# Designing a minibinder against a DUF6438 domain-containing protein

The target is a DUF6438 domain-containing protein from Sphingomonadaceae.

Target sequence: MKKSILAGLFLLGGCVTPESAAPPVEVIEYRTSACFGACPVYHIAVSSDGVVAWEGIQHVATSGRRQFVIQPREWEAFKAALAPYRPTGTQVYGSTPETCSGPIATDAPGVEIRWRDNDRDDYLNAYFGCDLEANRALYQALADAPDRLPLNLYIGR

Starting binder sequence: DPDFPFKYYVFEKVESFEKGDYIYVVGYNEKGRKMIVYIPKKDPKAKYYEKLYLKILKKYVKR

This is the structural model for those sequences.
């Protein structure tokens, strides 16, 4: 009496390994905030597999949720633009004296960035009103990072 | 971007004054809404910051 060994092998191999054991995916979330003026407000989640989830909120050419695919070199450039500023754990440049050691401007824009992979989950909240002249290079680099992505039709320039 | 982060701003006027422990640099829109820069007076660079932020915000005052 032959057991369904062939069927058992397919079920074991097929059912156990494919989708639930997905390769490690790095995700960078990048969220802008409102400001005094017409600052673009949007959220993106950029995956190392090239999938971008867009959410346009305010002052953007594309409102609502969209998804598109980017080139591997665009992912690498975006990741590389942010990499020097990735903290270990959490870092905040805030809007209070406790989180900001300099002049504080109200109603400035900012960004929140979250890096996730299998090993780490790191978070940066950079309020650009915090001690701007001391942090200008940092804040400009953070704000410029999305220029590495094909977002011009979504943001609207 | 040299206009960062203020490139989307428009002011009707900009002024500064001291009050309490701070120097305030204030930009107003046409509806009177305020954007405020709080500069601690105890900061050795307080007067430098006042001049700097006045210069920056006045760049975005409409004629």
């Amino acid at each position: 009496m032959k057991k369904s060994i062939l069927a058992g092998l397919f079920l074991l191999g097929g059912c156990v390994t494919p989708e639930s054991a997905a390769p490690p995916v790095e995700v960078i979330e990048y969220r802008t905030s409102a400001c005094f003026g017409a600052c673009p407000v949007y959220h993106i989640a950029v995956s190392s597999d090239g999938v971008v989830a867009w959410e346009g909120i305010q002052h953007v050419a594309t409102s609502g949720r969209r998804q598109f695919v980017i080139q591997p070199r665009e992912w690498e450039a975006f990741k590389a633009a942010l990499a020097p500023y990735r903290p270990t754990g959490t870092q905040v440049y805030g809007s209070t004296p406790e989180t900001c050691s300099g002049p504080i401007a109200t109603d400035a824009p900012g960004v929140e960035i979250r890096w996730r992979d299998n090993d780490r989950d790191d978070y940066l909240n950079a309020y650009f009103g915090c001690d701007l002249e001391a942090n200008r290079a940092l804040y400009q680099a953070l704000a410029d990072a999305p220029d590495r992505l094909p977002l011009n039709l979504y943001i609207g320039r | 971007d040299p206009d960062f982060p203020f490139k989307y701003y428009v002011f009707e006027k900009v002024e500064s004054f001291e009050k309490g422990d701070y120097i305030y640099v204030v930009g107003y829109n046409e509806k009177g809404r305020k954007m405020i820069v709080y500069i601690p007076k105890k900061d050795p660079k307080a007067k430098y910051y006042e001049k700097l932020y006045l210069k920056i915000l006045k760049k975005y005052v409409k004629r």

All structures and binding outcomes here are computed predictions, not measurements.

## Binder strand 3 and the two helices

Relative to the starting design, the Arg33Ile mutant is predicted to bind worse. Arg33, on strand 3 of the binder, lies against target Phe36 and forms a salt bridge with target Asp107. Isoleucine is shorter and uncharged, so it cannot pair with the aspartate and only grazes the ring. Either loss could explain the result, and Arg33 stays.

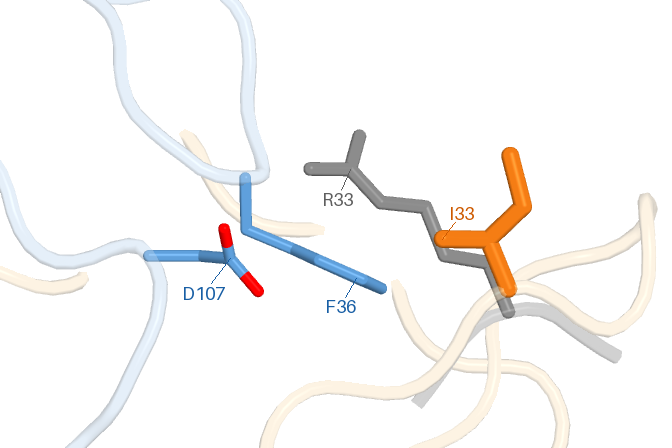
Arg33Ile beside target Phe36 and Asp107, with the old side chain in gray, the new one in orange and the target's residues in blue. Here and below, any dashes link polar atoms that lie close in one sampled model; the text goes by what most predictions agree on, which may be fewer bonds.

The Tyr49Glu mutant is expected to bind less avidly than the starting design. Both side chains reach from binder helix 2 to target Pro103, but glutamate also brings a negative charge close to target Asp131. Repulsion between the two acids is a likely cause, and the edit is dropped.

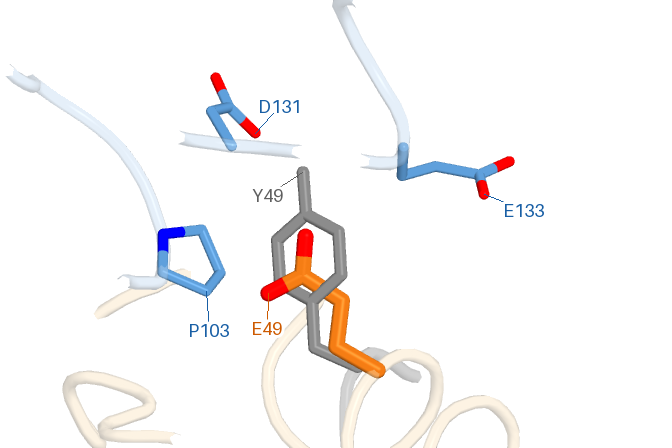
Tyr49Glu with target Pro103, Asp131 and Glu133.

With Pro5Val, in binder helix 1, the modelled complex appears more stable than the starting one. Valine covers the same hydrophobic patch as proline: target Pro109, Phe128 and Leu132. Elsewhere, binder Tyr48 gains a hydrogen bond to target Glu133 and binder Tyr49 settles against that same residue, while the backbone of binder Phe4 loses its hydrogen bond to target Arg136. Valine may keep the patch filled while freeing the backbone from proline's constraint. This mutant becomes the best design so far.

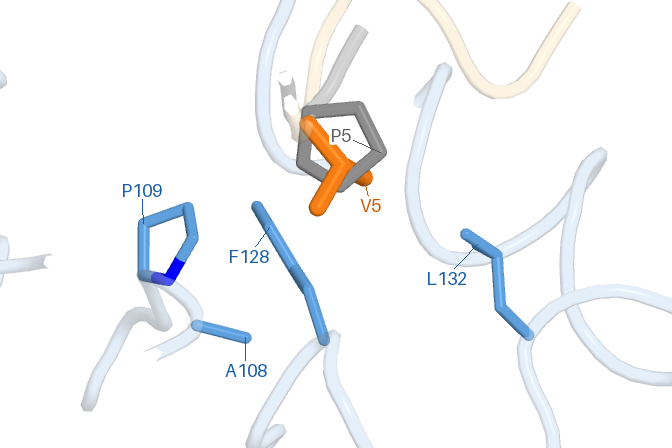
Pro5Val with target Ala108, Pro109, Phe128 and Leu132.

## The binder's N-terminus and strand 3

The mutant combining Asp1Gly and Met35Thr is predicted to perform far worse than the best design so far. At the binder's N-terminus, Asp1 only brushes target Arg136 and Gln140, and glycine makes no lasting contact. On strand 3, Met35 rests against target Phe36, which the shorter threonine hardly reaches. Binder Phe11 also leaves that ring, and binder Tyr8 loses its backbone hydrogen bond with target Ala38. This mutant alone cannot separate the two edits, and neither is kept.

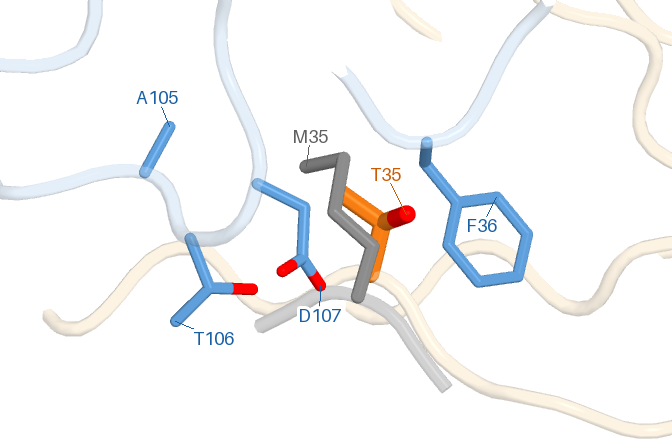
Met35Thr with target Phe36, Ala105, Thr106 and Asp107.

Once Lys34Trp is made, the predicted interaction is severely undermined. Lysine at this strand 3 position only skims target Phe36 and Asp107, and the bulky tryptophan adds just a faint touch on target Thr106. The hydrogen bond from binder Tyr48 to target Glu133 disappears, but the contacts do not explain so large a drop.

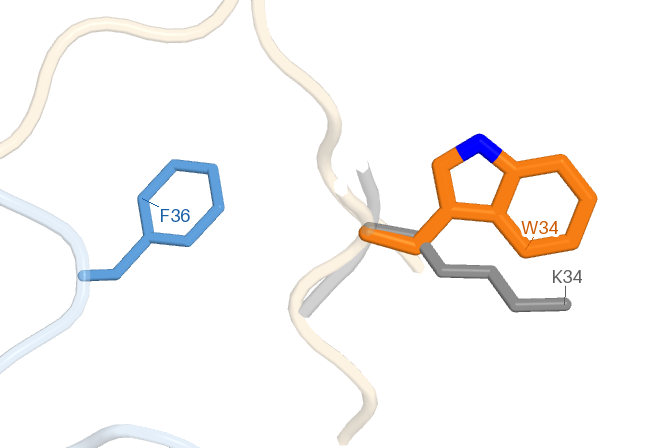
Lys34Trp beside target Phe36.

Predicted affinity for the Asp1Leu mutant stays about the same. Aspartate lightly touches target Arg136 and Gln140, and leucine lightly touches only Arg136. Trading a charge for a hydrophobic group with so little effect suggests that this side chain contributes little. The edit is not carried forward.

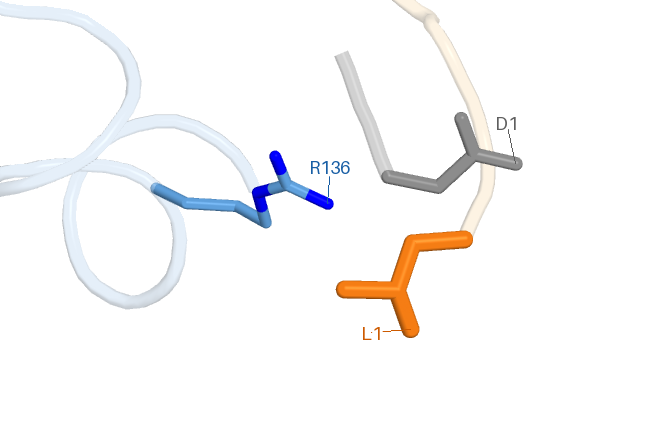
Asp1Leu beside target Arg136.

Relative to the best design so far, Met35Thr alone is predicted to bind worse. Threonine still meets target Phe36 here, but binder Phe6 loses contact with target Leu132. A long, flexible methionine probably fits an aromatic face better than a short polar residue does. The drop is smaller than when Asp1Gly accompanies this edit, which suggests that glycine adds to the damage in that pair.

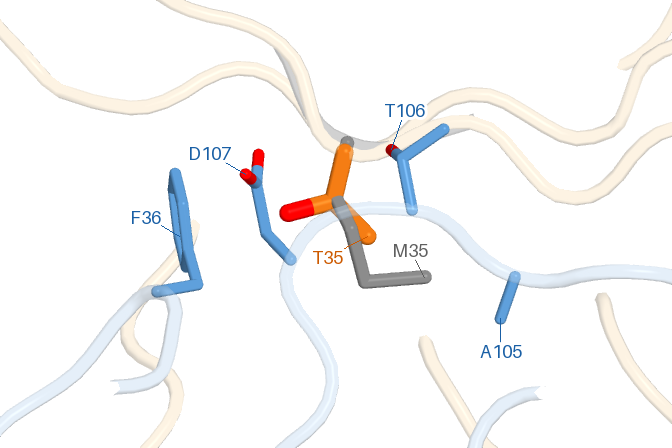
Met35Thr as a single edit, with target Phe36, Ala105, Thr106 and Asp107.

## Binder helix 1 and the loop after it

The mutant with Val5Ala and Phe11Asn is expected to bind far less avidly than the best design so far. Alanine gives up valine's contacts with target Pro109, Phe128 and Leu132 and meets only Ala108, while asparagine loses phenylalanine's hold on target Phe36. The binder shifts, and its Phe4 leaves target Tyr139, Gln140 and Ala143. New contacts, including a salt bridge from binder Asp3 to target Arg136, apparently cannot replace the lost hydrophobic packing. Either edit, or both, could be responsible.

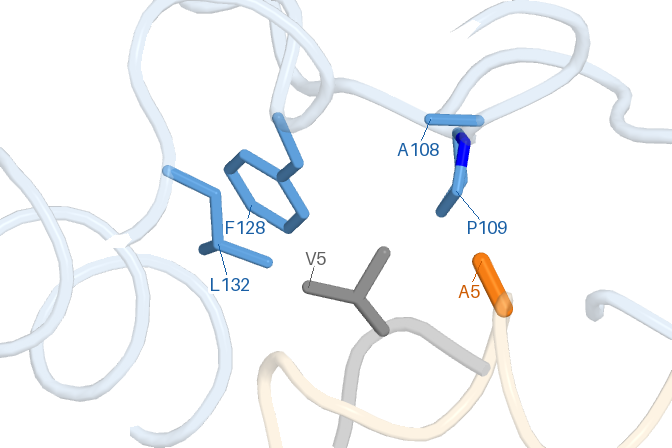
Val5Ala with target Ala108, Pro109, Phe128 and Leu132.

Carrying Tyr9Trp and Met35Ser, the modelled complex appears less stable than that of the best design so far. Binder Tyr9 lies along target Cys35, Phe36 and Gly37 and hydrogen bonds to the backbone of target Asp107. Tryptophan loses that bond and the Gly37 contact, leaning on Asp107 and Ala108 instead. On strand 3, Ser35 still touches target Phe36 and adds a hydrogen bond to the backbone of target Thr106. The cost may come from losing the tyrosine hydroxyl, the methionine's bulk or both.

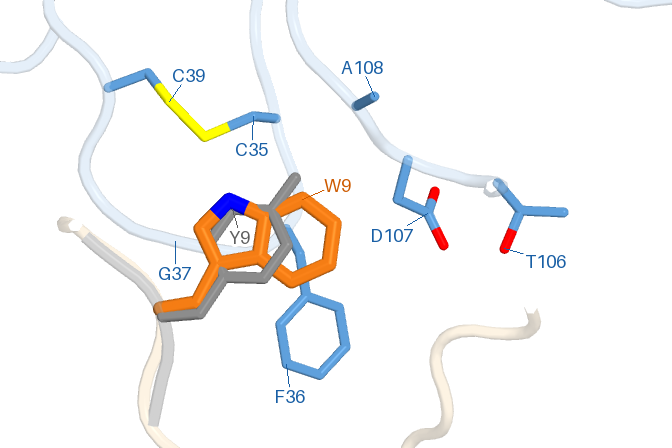
Tyr9Trp with target Cys35, Phe36, Gly37, Asp107 and Ala108.

## Strand 3's backbone pairing and its surroundings

The mutant with Asp1Thr and Ile36Thr is predicted to perform better than the best design so far. Thr1 brushes target Arg136 and Gln140 as aspartate does. Binder Thr36 keeps isoleucine's hydrogen bonding to target Thr106, which runs through the binder's backbone. Elsewhere, binder Phe4 gains contact with target Leu132 and binder Tyr38 with target Ile104, while binder Tyr48 loses its bond to target Glu133. The benefit may come from subtly improved seating, but it cannot be assigned to either edit. Both are carried forward with Val5.

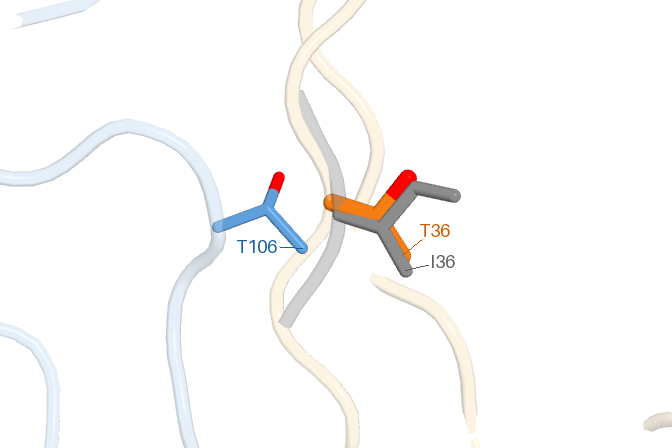
Ile36Thr beside target Thr106.

Once Asp43Asn is made, the predicted interaction is about as strong as before. Neither residue at this binder loop position makes lasting contact with the target, so the charge probably matters little to the interface. Asp43 stays.

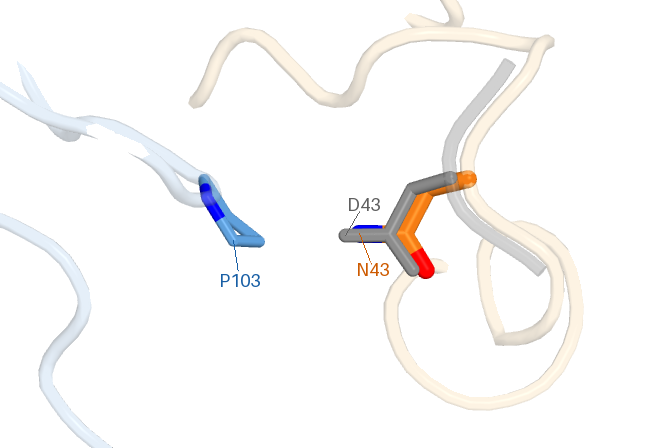
Asp43Asn shown with target Pro103.

Predicted affinity for the mutant with Arg33Pro and Tyr38Phe falls sharply. Proline loses arginine's contact with target Phe36, and binder Phe11, Asn29 and Met35 also come off that ring, although binder Lys34 moves onto it. Binder Phe38 keeps tyrosine's backbone hydrogen bond with target Ile104 and its contact with Thr106, but no longer nestles against Ile104. Proline lacks a backbone NH and may distort strand 3, though its share of the loss is not isolated.

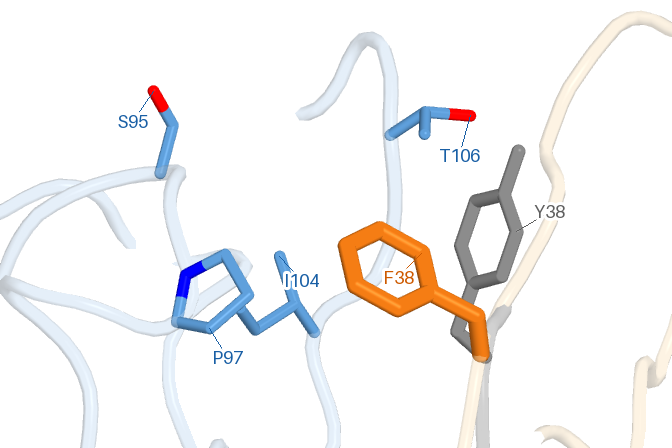
Tyr38Phe with target Ser95, Pro97, Ile104 and Thr106.

Relative to the best design so far, the mutant with Tyr38Glu and Tyr53Ile is predicted to bind worse. Glutamate preserves the backbone bond with target Ile104 but loses the ring's packing against Ile104 and Thr106. On binder helix 2, Tyr53 only grazes target Pro103, Leu132 and Glu133, and isoleucine grazes just Leu132. Binder Phe4 also parts from target Leu132, and binder Arg33 from target Phe36. Thinner packing is a plausible cause, and neither edit is kept.

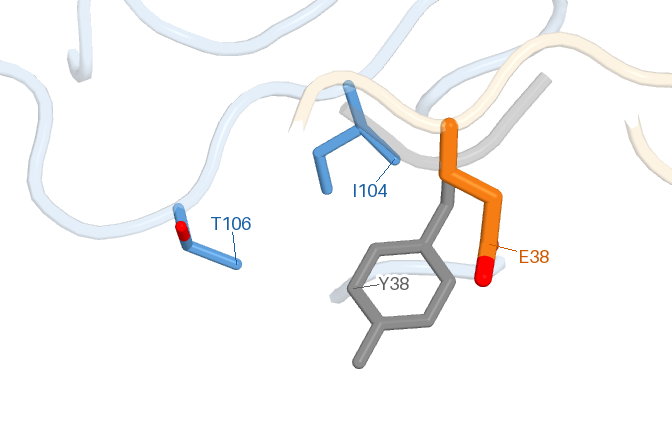
Tyr38Glu with target Ile104 and Thr106.

## The target's helical face and Phe36 loop

The Pro2Leu mutant is expected to bind more avidly than the best design so far. Leucine, in the binder's N-terminal loop, lies against target Leu132 and Arg136 just as proline does. The new contacts are at target Glu133, which gains a salt bridge with binder Lys45 and both a hydrogen bond and packing with binder Tyr48. Binder Arg33 loosens from target Phe36. A larger hydrophobic side chain on a freer backbone may let the binder settle along the target helix. Leu2 joins the best design so far.

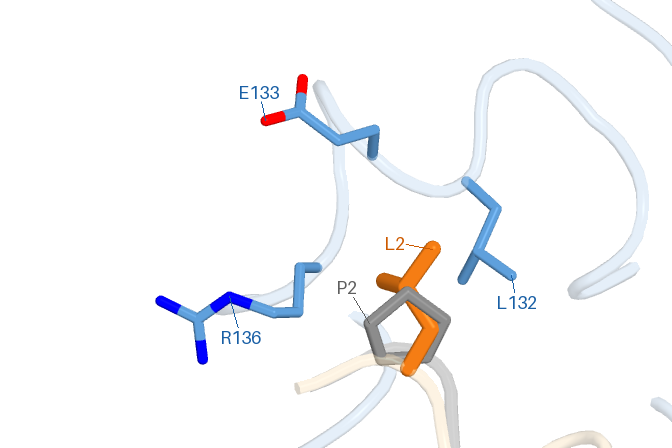
Pro2Leu with target Leu132, Glu133 and Arg136.

With Lys34Arg, the modelled complex appears about as stable as that of the best design so far. Both side chains only skim target Phe36 and Asp107. Set beside the tryptophan result, this suggests that a flexible, positively charged residue suits the position. Lys34 stays.

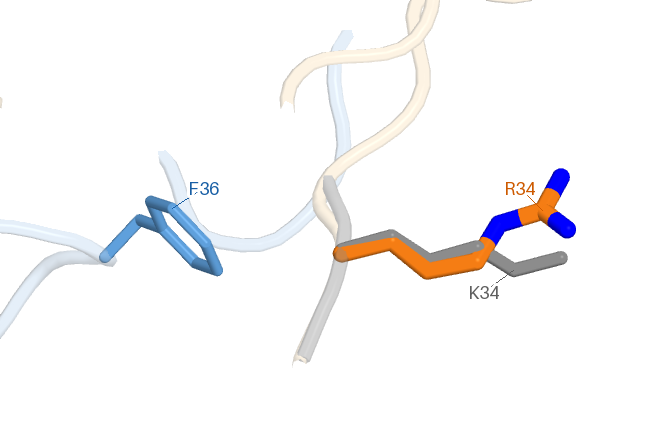
Lys34Arg beside target Phe36.

The mutant with Thr1Ala and Asn29Glu is predicted to perform far worse than the best design so far. Alanine keeps threonine's faint contacts with target Arg136 and Gln140. On binder strand 2, Asn29 sits against target Phe36, which glutamate scarcely touches. Binder Phe11 and Met35 lose that ring as Arg33 regains it, and binder Phe4 loses target Leu132. A new charge may disturb the cluster around the ring, although a contribution from Thr1Ala cannot be excluded.

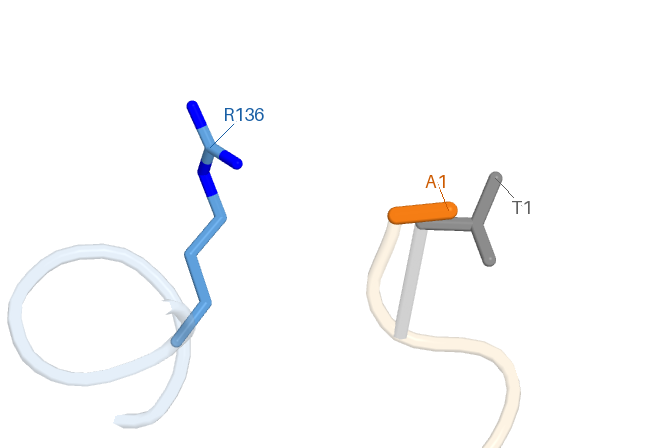
Thr1Ala beside target Arg136.

Once Phe4Ile and Arg33Gly are made, the predicted interaction is greatly weakened. From binder helix 1, Phe4 spans target Phe128, Leu132, Tyr139, Gln140 and Ala143, whereas the smaller isoleucine misses Phe128 and Leu132. Binder position 33 hardly touches target Phe36 before or after, but glycine could loosen the strand. Binder Phe6 also leaves target Leu132, and the salt bridge from binder Lys45 to target Glu133 breaks. Either edit may contribute, and neither is kept.

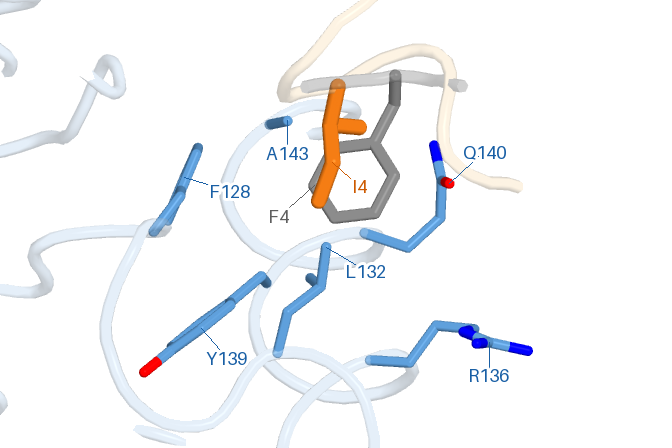
Phe4Ile with target Phe128, Leu132, Arg136, Tyr139, Gln140 and Ala143.

## The whole interface

The best design overall carries Asp1Thr, Pro2Leu, Pro5Val and Ile36Thr. It is predicted to bind far better than the starting design, and its interface is modelled with confidence.

Final binder sequence: TLDFVFKYYVFEKVESFEKGDYIYVVGYNEKGRKMTVYIPKKDPKAKYYEKLYLKILKKYVKR

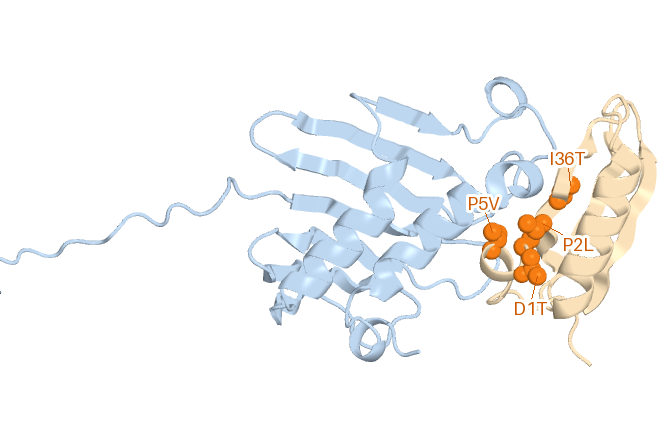
The final complex, with the target in pale blue, the binder in pale orange and the side chains that differ from the start as orange spheres.

Around target Phe128, Leu132 and Tyr139, the predictions favor hydrophobic cover from binder Leu2, Phe4, Val5 and Phe6. Leucine at position 2 and valine at position 5 each do better than proline, while mutants that include Ile4 or Ala5 fare much worse. Nearby, target Glu133 finds a positive charge in binder Lys45 and a hydrogen bond partner in binder Tyr48.

Around target Phe36, the favored binder offers aromatic Tyr9 and Phe11, neutral Asn29 and long, nonpolar Met35, with Arg33 and a lysine or arginine at position 34 alongside. Backbone hydrogen bonds join binder Tyr8, Thr36 and Tyr38 to target Ala38, Thr106 and Ile104, respectively, and both tyrosines add packing.

The predictions argue against binder Glu49 near target Asp131, and against Ile33, Trp34 or Thr35 on the binder's strand 3. Glutamate at binder position 29 or 38, and proline or glycine at 33, also look unfavorable, though that evidence comes only from paired edits.